Client: The target is a transglycosylase SLT domain-containing protein from Azospirillaceae.

Target sequence: MQAPYGRPRICKSHLFMTAVAAAMWFIPPGTAQAASCTEHVLEAERELDIPRGLLLSIALVESGQDGSPQPFAMNLDGKSVYSDSASEAKSHLLDNQGRVRQNATVGCMQLSVQHHRANFRPVERILDPSANVWYAARYLKRLRADSGSWSAAVARYNGGGRSQQREYTCKIYQHLESLDRNSAALLQGARCAQGDPAIAPETRRAFRRAQVASQG

Starting minibinder: MSDLNPFSFYKEVKKKAKKYGPGLAEEIIDEIMDDGIMEDEMQKMENMSDEERKAYVDKLVKRFAKYIRKKQ

Predicted starting complex, target first:
Amino acid sequence: MQAPYGRPRICKSHLFMTAVAAAMWFIPPGTAQAASCTEHVLEAERELDIPRGLLLSIALVESGQDGSPQPFAMNLDGKSVYSDSASEAKSHLLDNQGRVRQNATVGCMQLSVQHHRANFRPVERILDPSANVWYAARYLKRLRADSGSWSAAVARYNGGGRSQQREYTCKIYQHLESLDRNSAALLQGARCAQGDPAIAPETRRAFRRAQVASQG
Amino acid sequence: MSDLNPFSFYKEVKKKAKKYGPGLAEEIIDEIMDDGIMEDEMQKMENMSDEERKAYVDKLVKRFAKYIRKKQ
């Protein structure tokens, strides 16, 4: 008498574990694994001696979505566009005639293409998060040197008339006060009737971690 | 420098410039980190390995140290 053949009862459900492999797909590609806006902003504050939280507050006001700065945020002729990839964002730099858009602000720090494109070779590098943040940080420091105060530097970063500058500085102050009271004092108290700034918990955690690293 | 960007380049330039003392180091860094020069030098390093990039920056800093001393 032969024993019954042991057959593997394992069915085809193991073939559907491709959903787990699809979840692994959310790991960014090599170039897209560059640090986010927030990481580059915090690095710039430390390396370039910008008051803690000041550049982060600017990034949050300029490209914030759900309380985090967005690397591929763009304003194209007054329309907000949020791209999912560097390659998609870079395609929006060109109009339908293949010319570089002039009336656009782009990236982590919302750099004006018209005003700043000459500093990027090729121009698409204005959208690289590290390059965008680095240039913006150096630009803010030039504004500080030229104006003599951080309050005036912040006001000039946005541009526009006195009313627009006052409103902008107020938004920056409100974000900065919730991040670092000592740095907020450098803006000499903006006048505004604003609500709570939108700052995501993960953005606040990154900000706190950067403080510990700089003290250690 | 596994990730070549303005921050990693700046940090490597600072690191290599330290041996020239604080005054000359500051001048070397300021000259190299000019937007035009920085962009051109980073493009030259784009296809280098990490070790080649470190060696390149060492030579770059040395070259600018010599240039600055000659200009003075």
């Amino acid at each position: 008498m032969q024993a019954p053949y042991g057959r593997p009862r394992i069915c085809k459900s193991h073939l559907f574990m491709t959903a787990v492999a699809a979840a692994m797909w959310f790991i960014p590609p090599g170039t897209a694994q560059a640090a986010s806006c927030t990481e580059h902003v915090l690095e710039a504050e430390r390396e370039l001696d910008i008051p803690r939280g000041l550049l982060l507050s600017i990034a949050l006001v300029e490209s914030g979505q759900d309380g985090s700065p967005q690397p591929f945020a763009m304003n194209l002729d007054g329309k907000s566009v949020y791209s999912d990839s560097a390659s998609e964002a870079k395609s929006h730099l060109l109009d339908n005639q293949g010319r570089v858009r002039q009336n656009a602000t782009v990236g982590c720090m919302q750099l004006s293409v018209q005003h700043h494109r000459a500093n990027f070779r090729p121009v698409e590098r204005i959208l690289d998060p590290s390059a965008n943040v680095w240039y913006a940080a150096r630009y803010l420091k030039r504004l500080r040197a030229d104006s003599g105060s951080w309050s005036a530097a912040v006001a000039r970063y946005n541009g526009g008339g006195r009313s627009q500058q006052r409103e902008y500085t107020c938004k920056i102050y409100q974000h900065l006060e919730s991040l670092d009271r000592n740095s907020a004092a450098l803006l000499q108290g903006a006048r505004c009737a604003q609500g709570d700034p939108a700052i995501a918990p993960e953005t606040r955690r990154a900000f706190r971690r950067a403080q510990v690293a700089s003290q250690g | 420098m596994s990730d070549l960007n303005p921050f990693s380049f700046y940090k490597e330039v600072k690191k290599k410039a330290k041996k020239y003392g604080p005054g000359l180091a500051e001048e070397i860094i300021d000259e190299i980190m000019d937007d035009g020069i920085m962009e051109d030098e980073m493009q030259k390093m784009e296809n280098m390995s990490d070790e080649e990039r470190k060696a390149y920056v060492d030579k770059l800093v040395k070259r600018f140290a010599k240039y600055i001393r000659k200009k003075q």

Consultant: All the structures and binding effects we discuss are inferred by computation, not measured.

Client: What does Pro6Thr do in the binder's first helix?

Consultant: It scores far below the starting design, which remains our reference. Binder Pro6 rests against the target's Ser130 and Trp134. Threonine still meets Trp134 and makes a backbone hydrogen bond to Ser130, but the binder shifts, bringing its Phe7 against target Val133. Proline's compact, rigid ring may help seat the start of this helix.

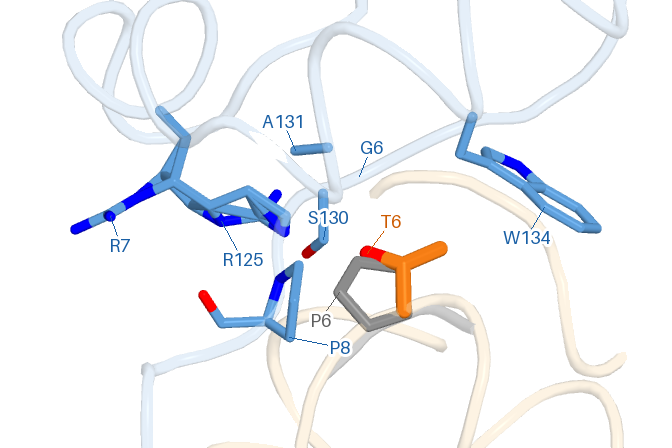
Pro6Thr near target Ser130, Ala131 and Trp134, with the old binder laid onto the new pose, the old side chain gray, the new one orange and target residues blue. Here and below, any dashes link polar atoms that lie close in one sampled model; the description keeps to bonds found in a majority of the models.

Client: What about Glu27Lys, in the second helix?

Consultant: This swap is predicted to improve binding, and the mutant becomes the reference. Neither side chain makes a lasting contact with the target, so contacts don't explain the gain. Reversing the charge might alter longer-range electrostatics or interactions within the binder.

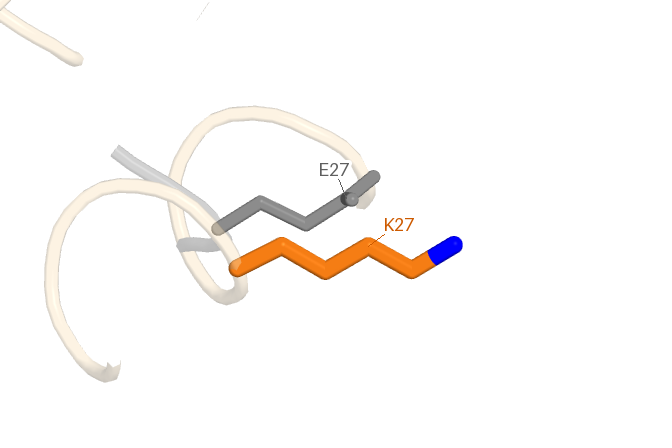
Glu27Lys, with no target residue near enough to be drawn.

Client: With Lys27 carried forward, how does Met33Ile fare in that same helix?

Consultant: It scores about level with the reference and is not kept. Like methionine, isoleucine lies against target Trp134 while its backbone hydrogen-bonds to target Arg138. Binder Tyr10 also gains a hydrogen bond to the backbone of target Glu47. Either hydrophobic side chain seems adequate beside the tryptophan.

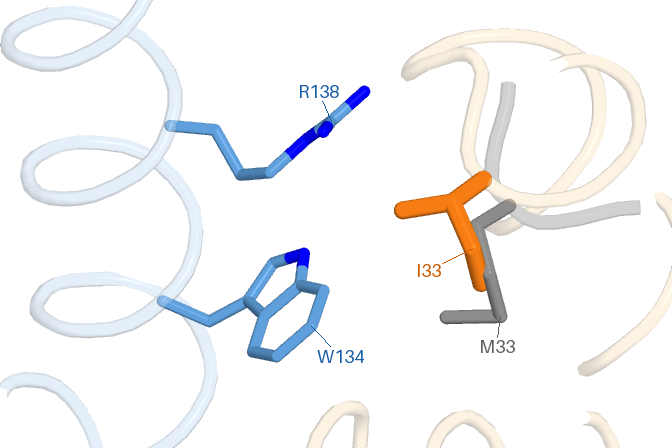
Met33Ile beside target Trp134 and Arg138.

Client: And Val57Ile, in the fourth helix?

Consultant: Predicted binding is essentially unchanged, so valine stays. Neither residue steadily engages the target, which may be why the extra carbon matters little. Elsewhere, binder Glu39 gains packing against target Arg125, without evident benefit.

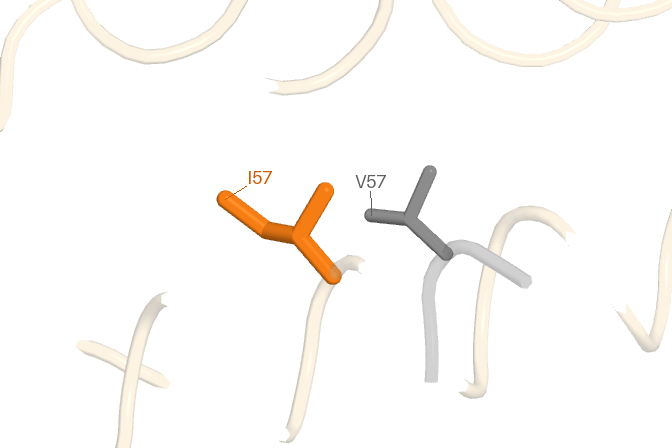
Val57Ile, with no target residue close enough to show.

Client: Back in the first helix, what happens with Phe7Leu?

Consultant: The mutant is a far poorer predicted binder, and we keep phenylalanine. Its ring nestles among the target's His40, Glu43, Ala44, Ser130 and Trp134, spanning two helical segments. Leucine reaches target Glu47 but loses His40 and Ser130. Hydrophobicity alone is apparently insufficient, and the broad, flat ring probably fits this site better.

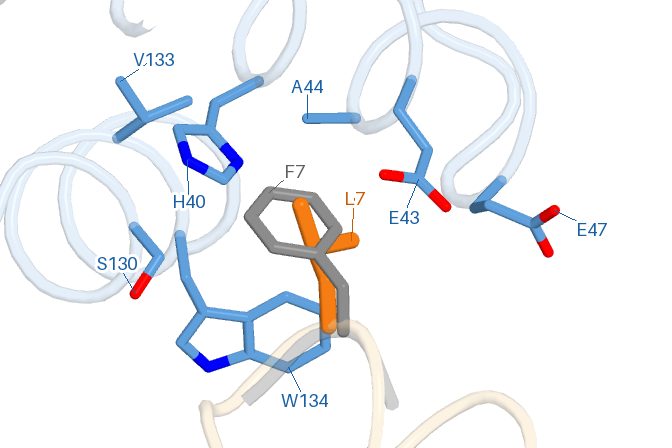
Phe7Leu among target His40, Glu43, Ala44, Glu47, Ser130 and Trp134.

Client: How does Glu39Gln, in the third helix, compare?

Consultant: It is superior by the score and joins Lys27 in the new reference. Glutamate forms a salt bridge with target Arg125. Glutamine instead leans against that arginine and hydrogen-bonds to it, while also bonding to the backbone of target Asn119 and Arg121 in a loop. Its amide can donate hydrogen bonds as well as accept them, which a charged carboxylate cannot. That plausibly outweighs losing both this salt bridge and another between binder Asp35 and target Arg142.

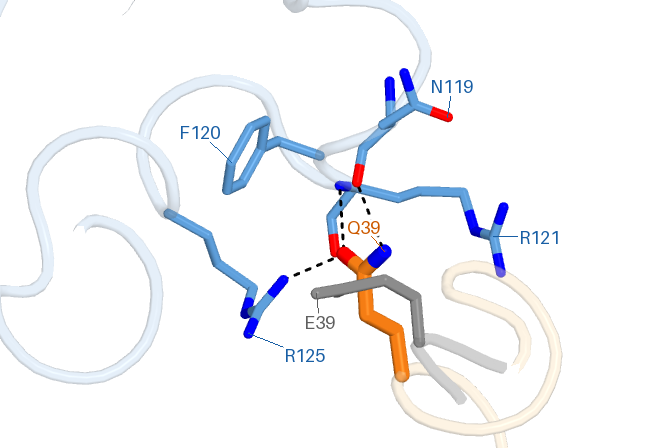
Glu39Gln beside target Asn119, Phe120, Arg121 and Arg125.

Client: What does Gln39His do from there?

Consultant: It is computed to be roughly neutral, so glutamine remains. Histidine preserves hydrogen bonds to the target's Asn119 backbone and Arg125, and sits against Phe120, Arg121 and Arg125. The pose shifts, and binder Asp35 meets target Asn119. Histidine also has donor and acceptor atoms, which may let it fill a similar role.

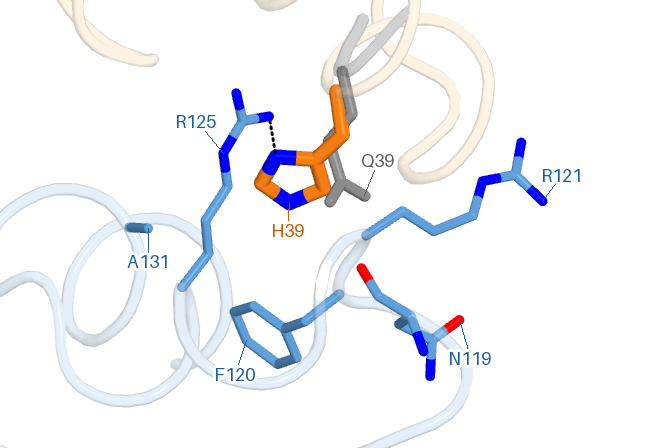
Gln39His with target Asn119, Phe120, Arg121 and Arg125.

Client: What is the prediction for Met33Lys?

Consultant: It is strongly unfavorable, and the reference stands. Methionine contacts target Trp134 and Arg138, but the lysine mutant cannot be placed reliably, so its contacts are unknown. Since isoleucine is tolerated, a likely problem is putting a positive charge at a hydrophobic contact close to an arginine.

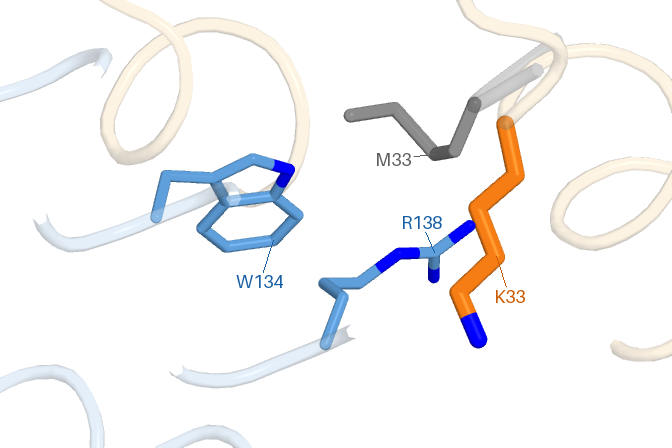
Met33Lys laid onto the earlier design's pose, near target Trp134 and Arg138.

Client: How about Phe7Ile?

Consultant: This mutant scores far below the reference. Isoleucine retains target Glu43, Ala44 and Trp134 but, like leucine, loses His40 and Ser130. A smaller, branched side chain seems unable to cover the surface that phenylalanine does.

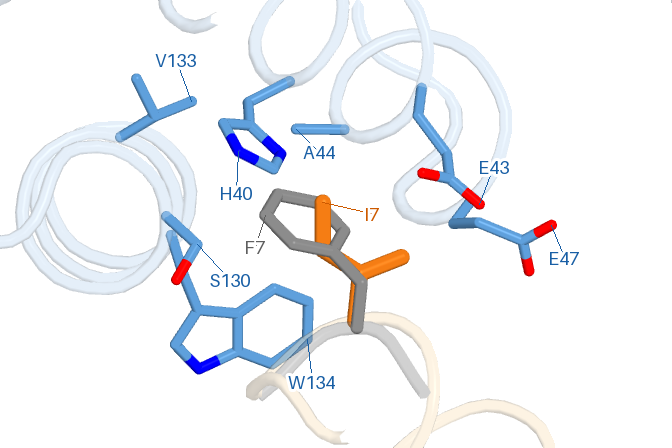
Phe7Ile amid target His40, Glu43, Ala44, Ser130 and Trp134.

Client: Where does Gln39Val land?

Consultant: It is inferior by the score, so glutamine stays. Valine only grazes target Arg121 and Arg125, and the hydrogen bonds to the loop backbone and Arg125 disappear. Short and nonpolar, it presumably lacks the reach and bonding groups that glutamine and histidine offer.

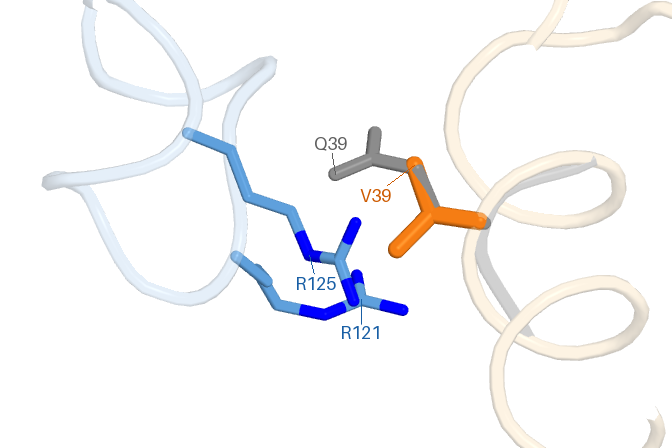
Gln39Val near target Arg121 and Arg125, with the old binder laid onto the new pose.

Client: And Pro6Tyr?

Consultant: That swap is predicted to impair binding severely. Tyrosine touches the same target residues as proline in this reference, Ser130, Ala131 and Trp134, and adds a backbone hydrogen bond to Ser130. However, the binder moves, and its Asp35 loses contact with target Tyr135. Both threonine and tyrosine disturb the pose, suggesting that proline's shape matters more than an added hydrogen bond.

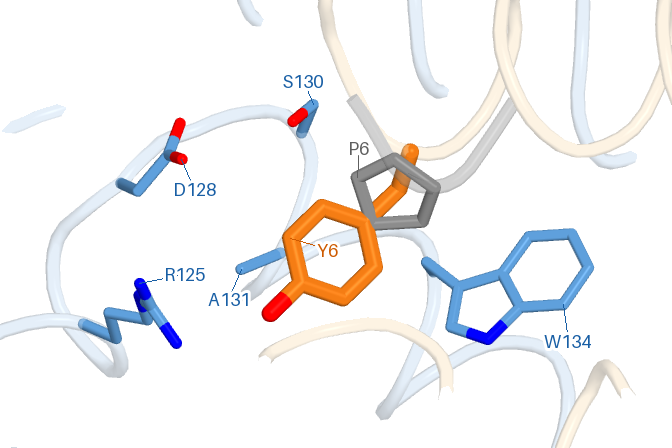
Pro6Tyr next to target Ser130, Ala131 and Trp134.

Client: What comes of Met38Arg, in the third helix?

Consultant: The mutant about ties with the reference and is not adopted. Methionine presses against target Trp134, whereas arginine merely brushes it. Meanwhile, binder Glu46 gains a salt bridge with target Arg125. That may compensate, or the methionine contact may simply contribute little.

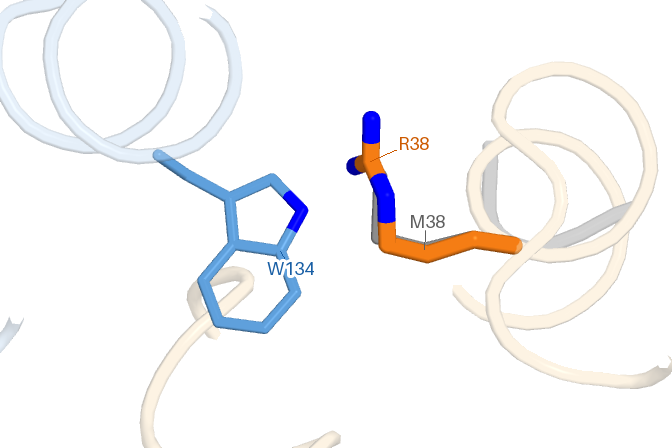
Met38Arg beside target Trp134.

Client: How does Phe7Tyr turn out?

Consultant: It is computed to be highly unfavorable. Tyrosine keeps all of phenylalanine's target partners and adds a hydrogen bond to the His40 backbone, so the contacts alone don't explain the drop. Perhaps the hydroxyl crowds the site, or costs more to remove from water than its bond repays.

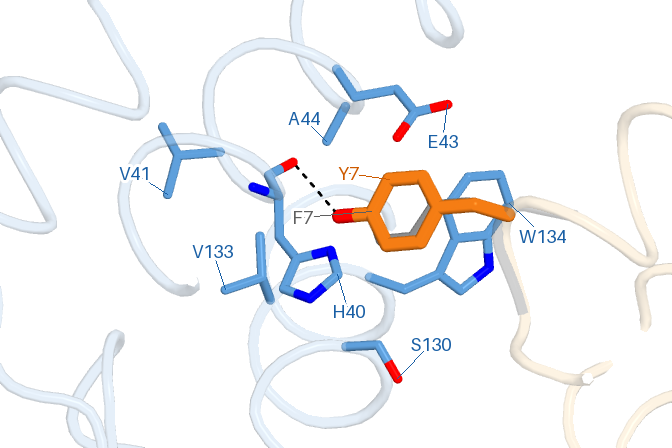
Phe7Tyr among target His40, Glu43, Ala44, Ser130 and Trp134.

Client: What about Phe7Lys?

Consultant: It makes a much poorer predicted binder, leaving Phe7 in place. No dependable arrangement of the complex emerges, so there are no new contacts to compare. A flexible, charged chain is probably a poor substitute for the ring lying between target Ala44 and Trp134.

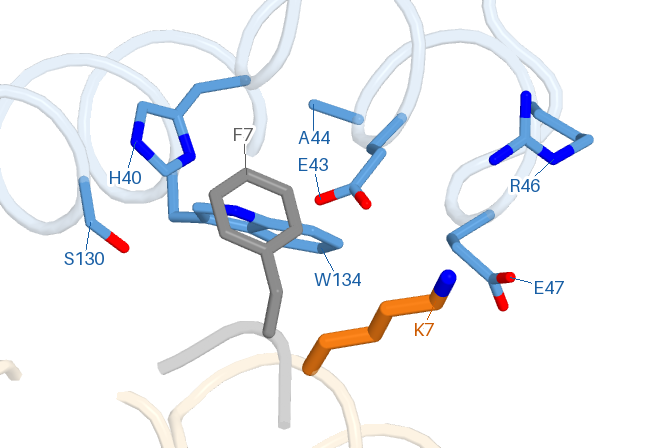
Phe7Lys with target His40, Glu43, Ala44, Ser130 and Trp134.

Client: And Tyr10Asn, in the first helix?

Consultant: It is far inferior by the score and is dropped. Binder Tyr10 lies across target Leu48 and Trp134, while asparagine reaches only Trp134. The small polar side chain likely leaves that hydrophobic patch less well covered.

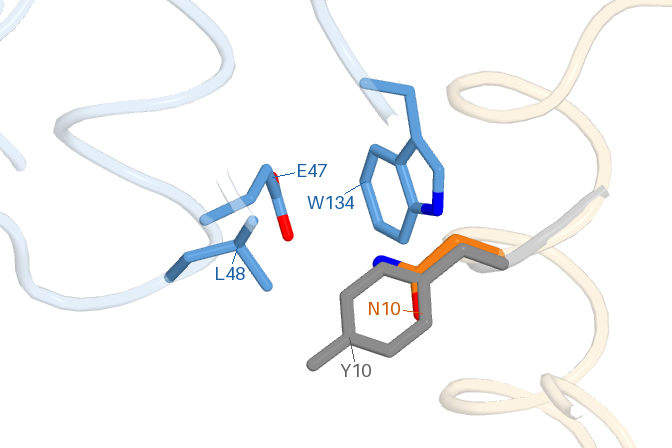
Tyr10Asn near target Glu47, Leu48 and Trp134.

Client: Which design comes out best overall?

Consultant: Glu27Lys + Glu39Gln, which scores far above the start and has a confidently predicted interface.

Its sequence: MSDLNPFSFYKEVKKKAKKYGPGLAEKIIDEIMDDGIMQDEMQKMENMSDEERKAYVDKLVKRFAKYIRKKQ

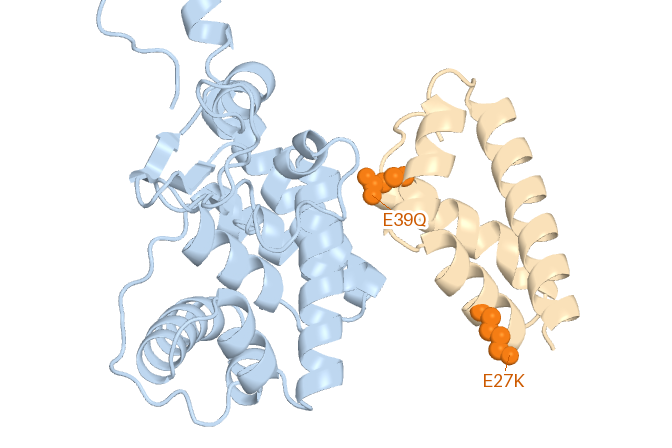
The whole final complex, with the target pale blue, the binder pale orange and the Glu27Lys + Glu39Gln side chains as orange spheres.

Client: What does this target want from a binder?

Consultant: The predictions favor close hydrophobic packing around target Trp134. On the binder, that means proline at 6, phenylalanine at 7, a large ring such as tyrosine at 10, and a nonpolar residue such as methionine or isoleucine at 33. Position 7 looks especially selective, since even tyrosine scores far lower.

Facing the target's Asn119 to Arg121 loop and Arg125, they favor a neutral hydrogen-bonding side chain at binder position 39, either glutamine or histidine. Lysine is preferred over glutamate at 27 for reasons the contacts don't reveal, while 38 and 57 tolerate the swaps tried. Binder Lys11, Lys14 and Asp40 form modelled salt bridges with target Glu43, Glu47 and Arg121, respectively, though no mutant tests their value.

The changes to avoid, by these predictions, are replacing Pro6 or Phe7, trading Tyr10 for a small polar residue, putting lysine at 33 and removing the hydrogen-bonding group at 39.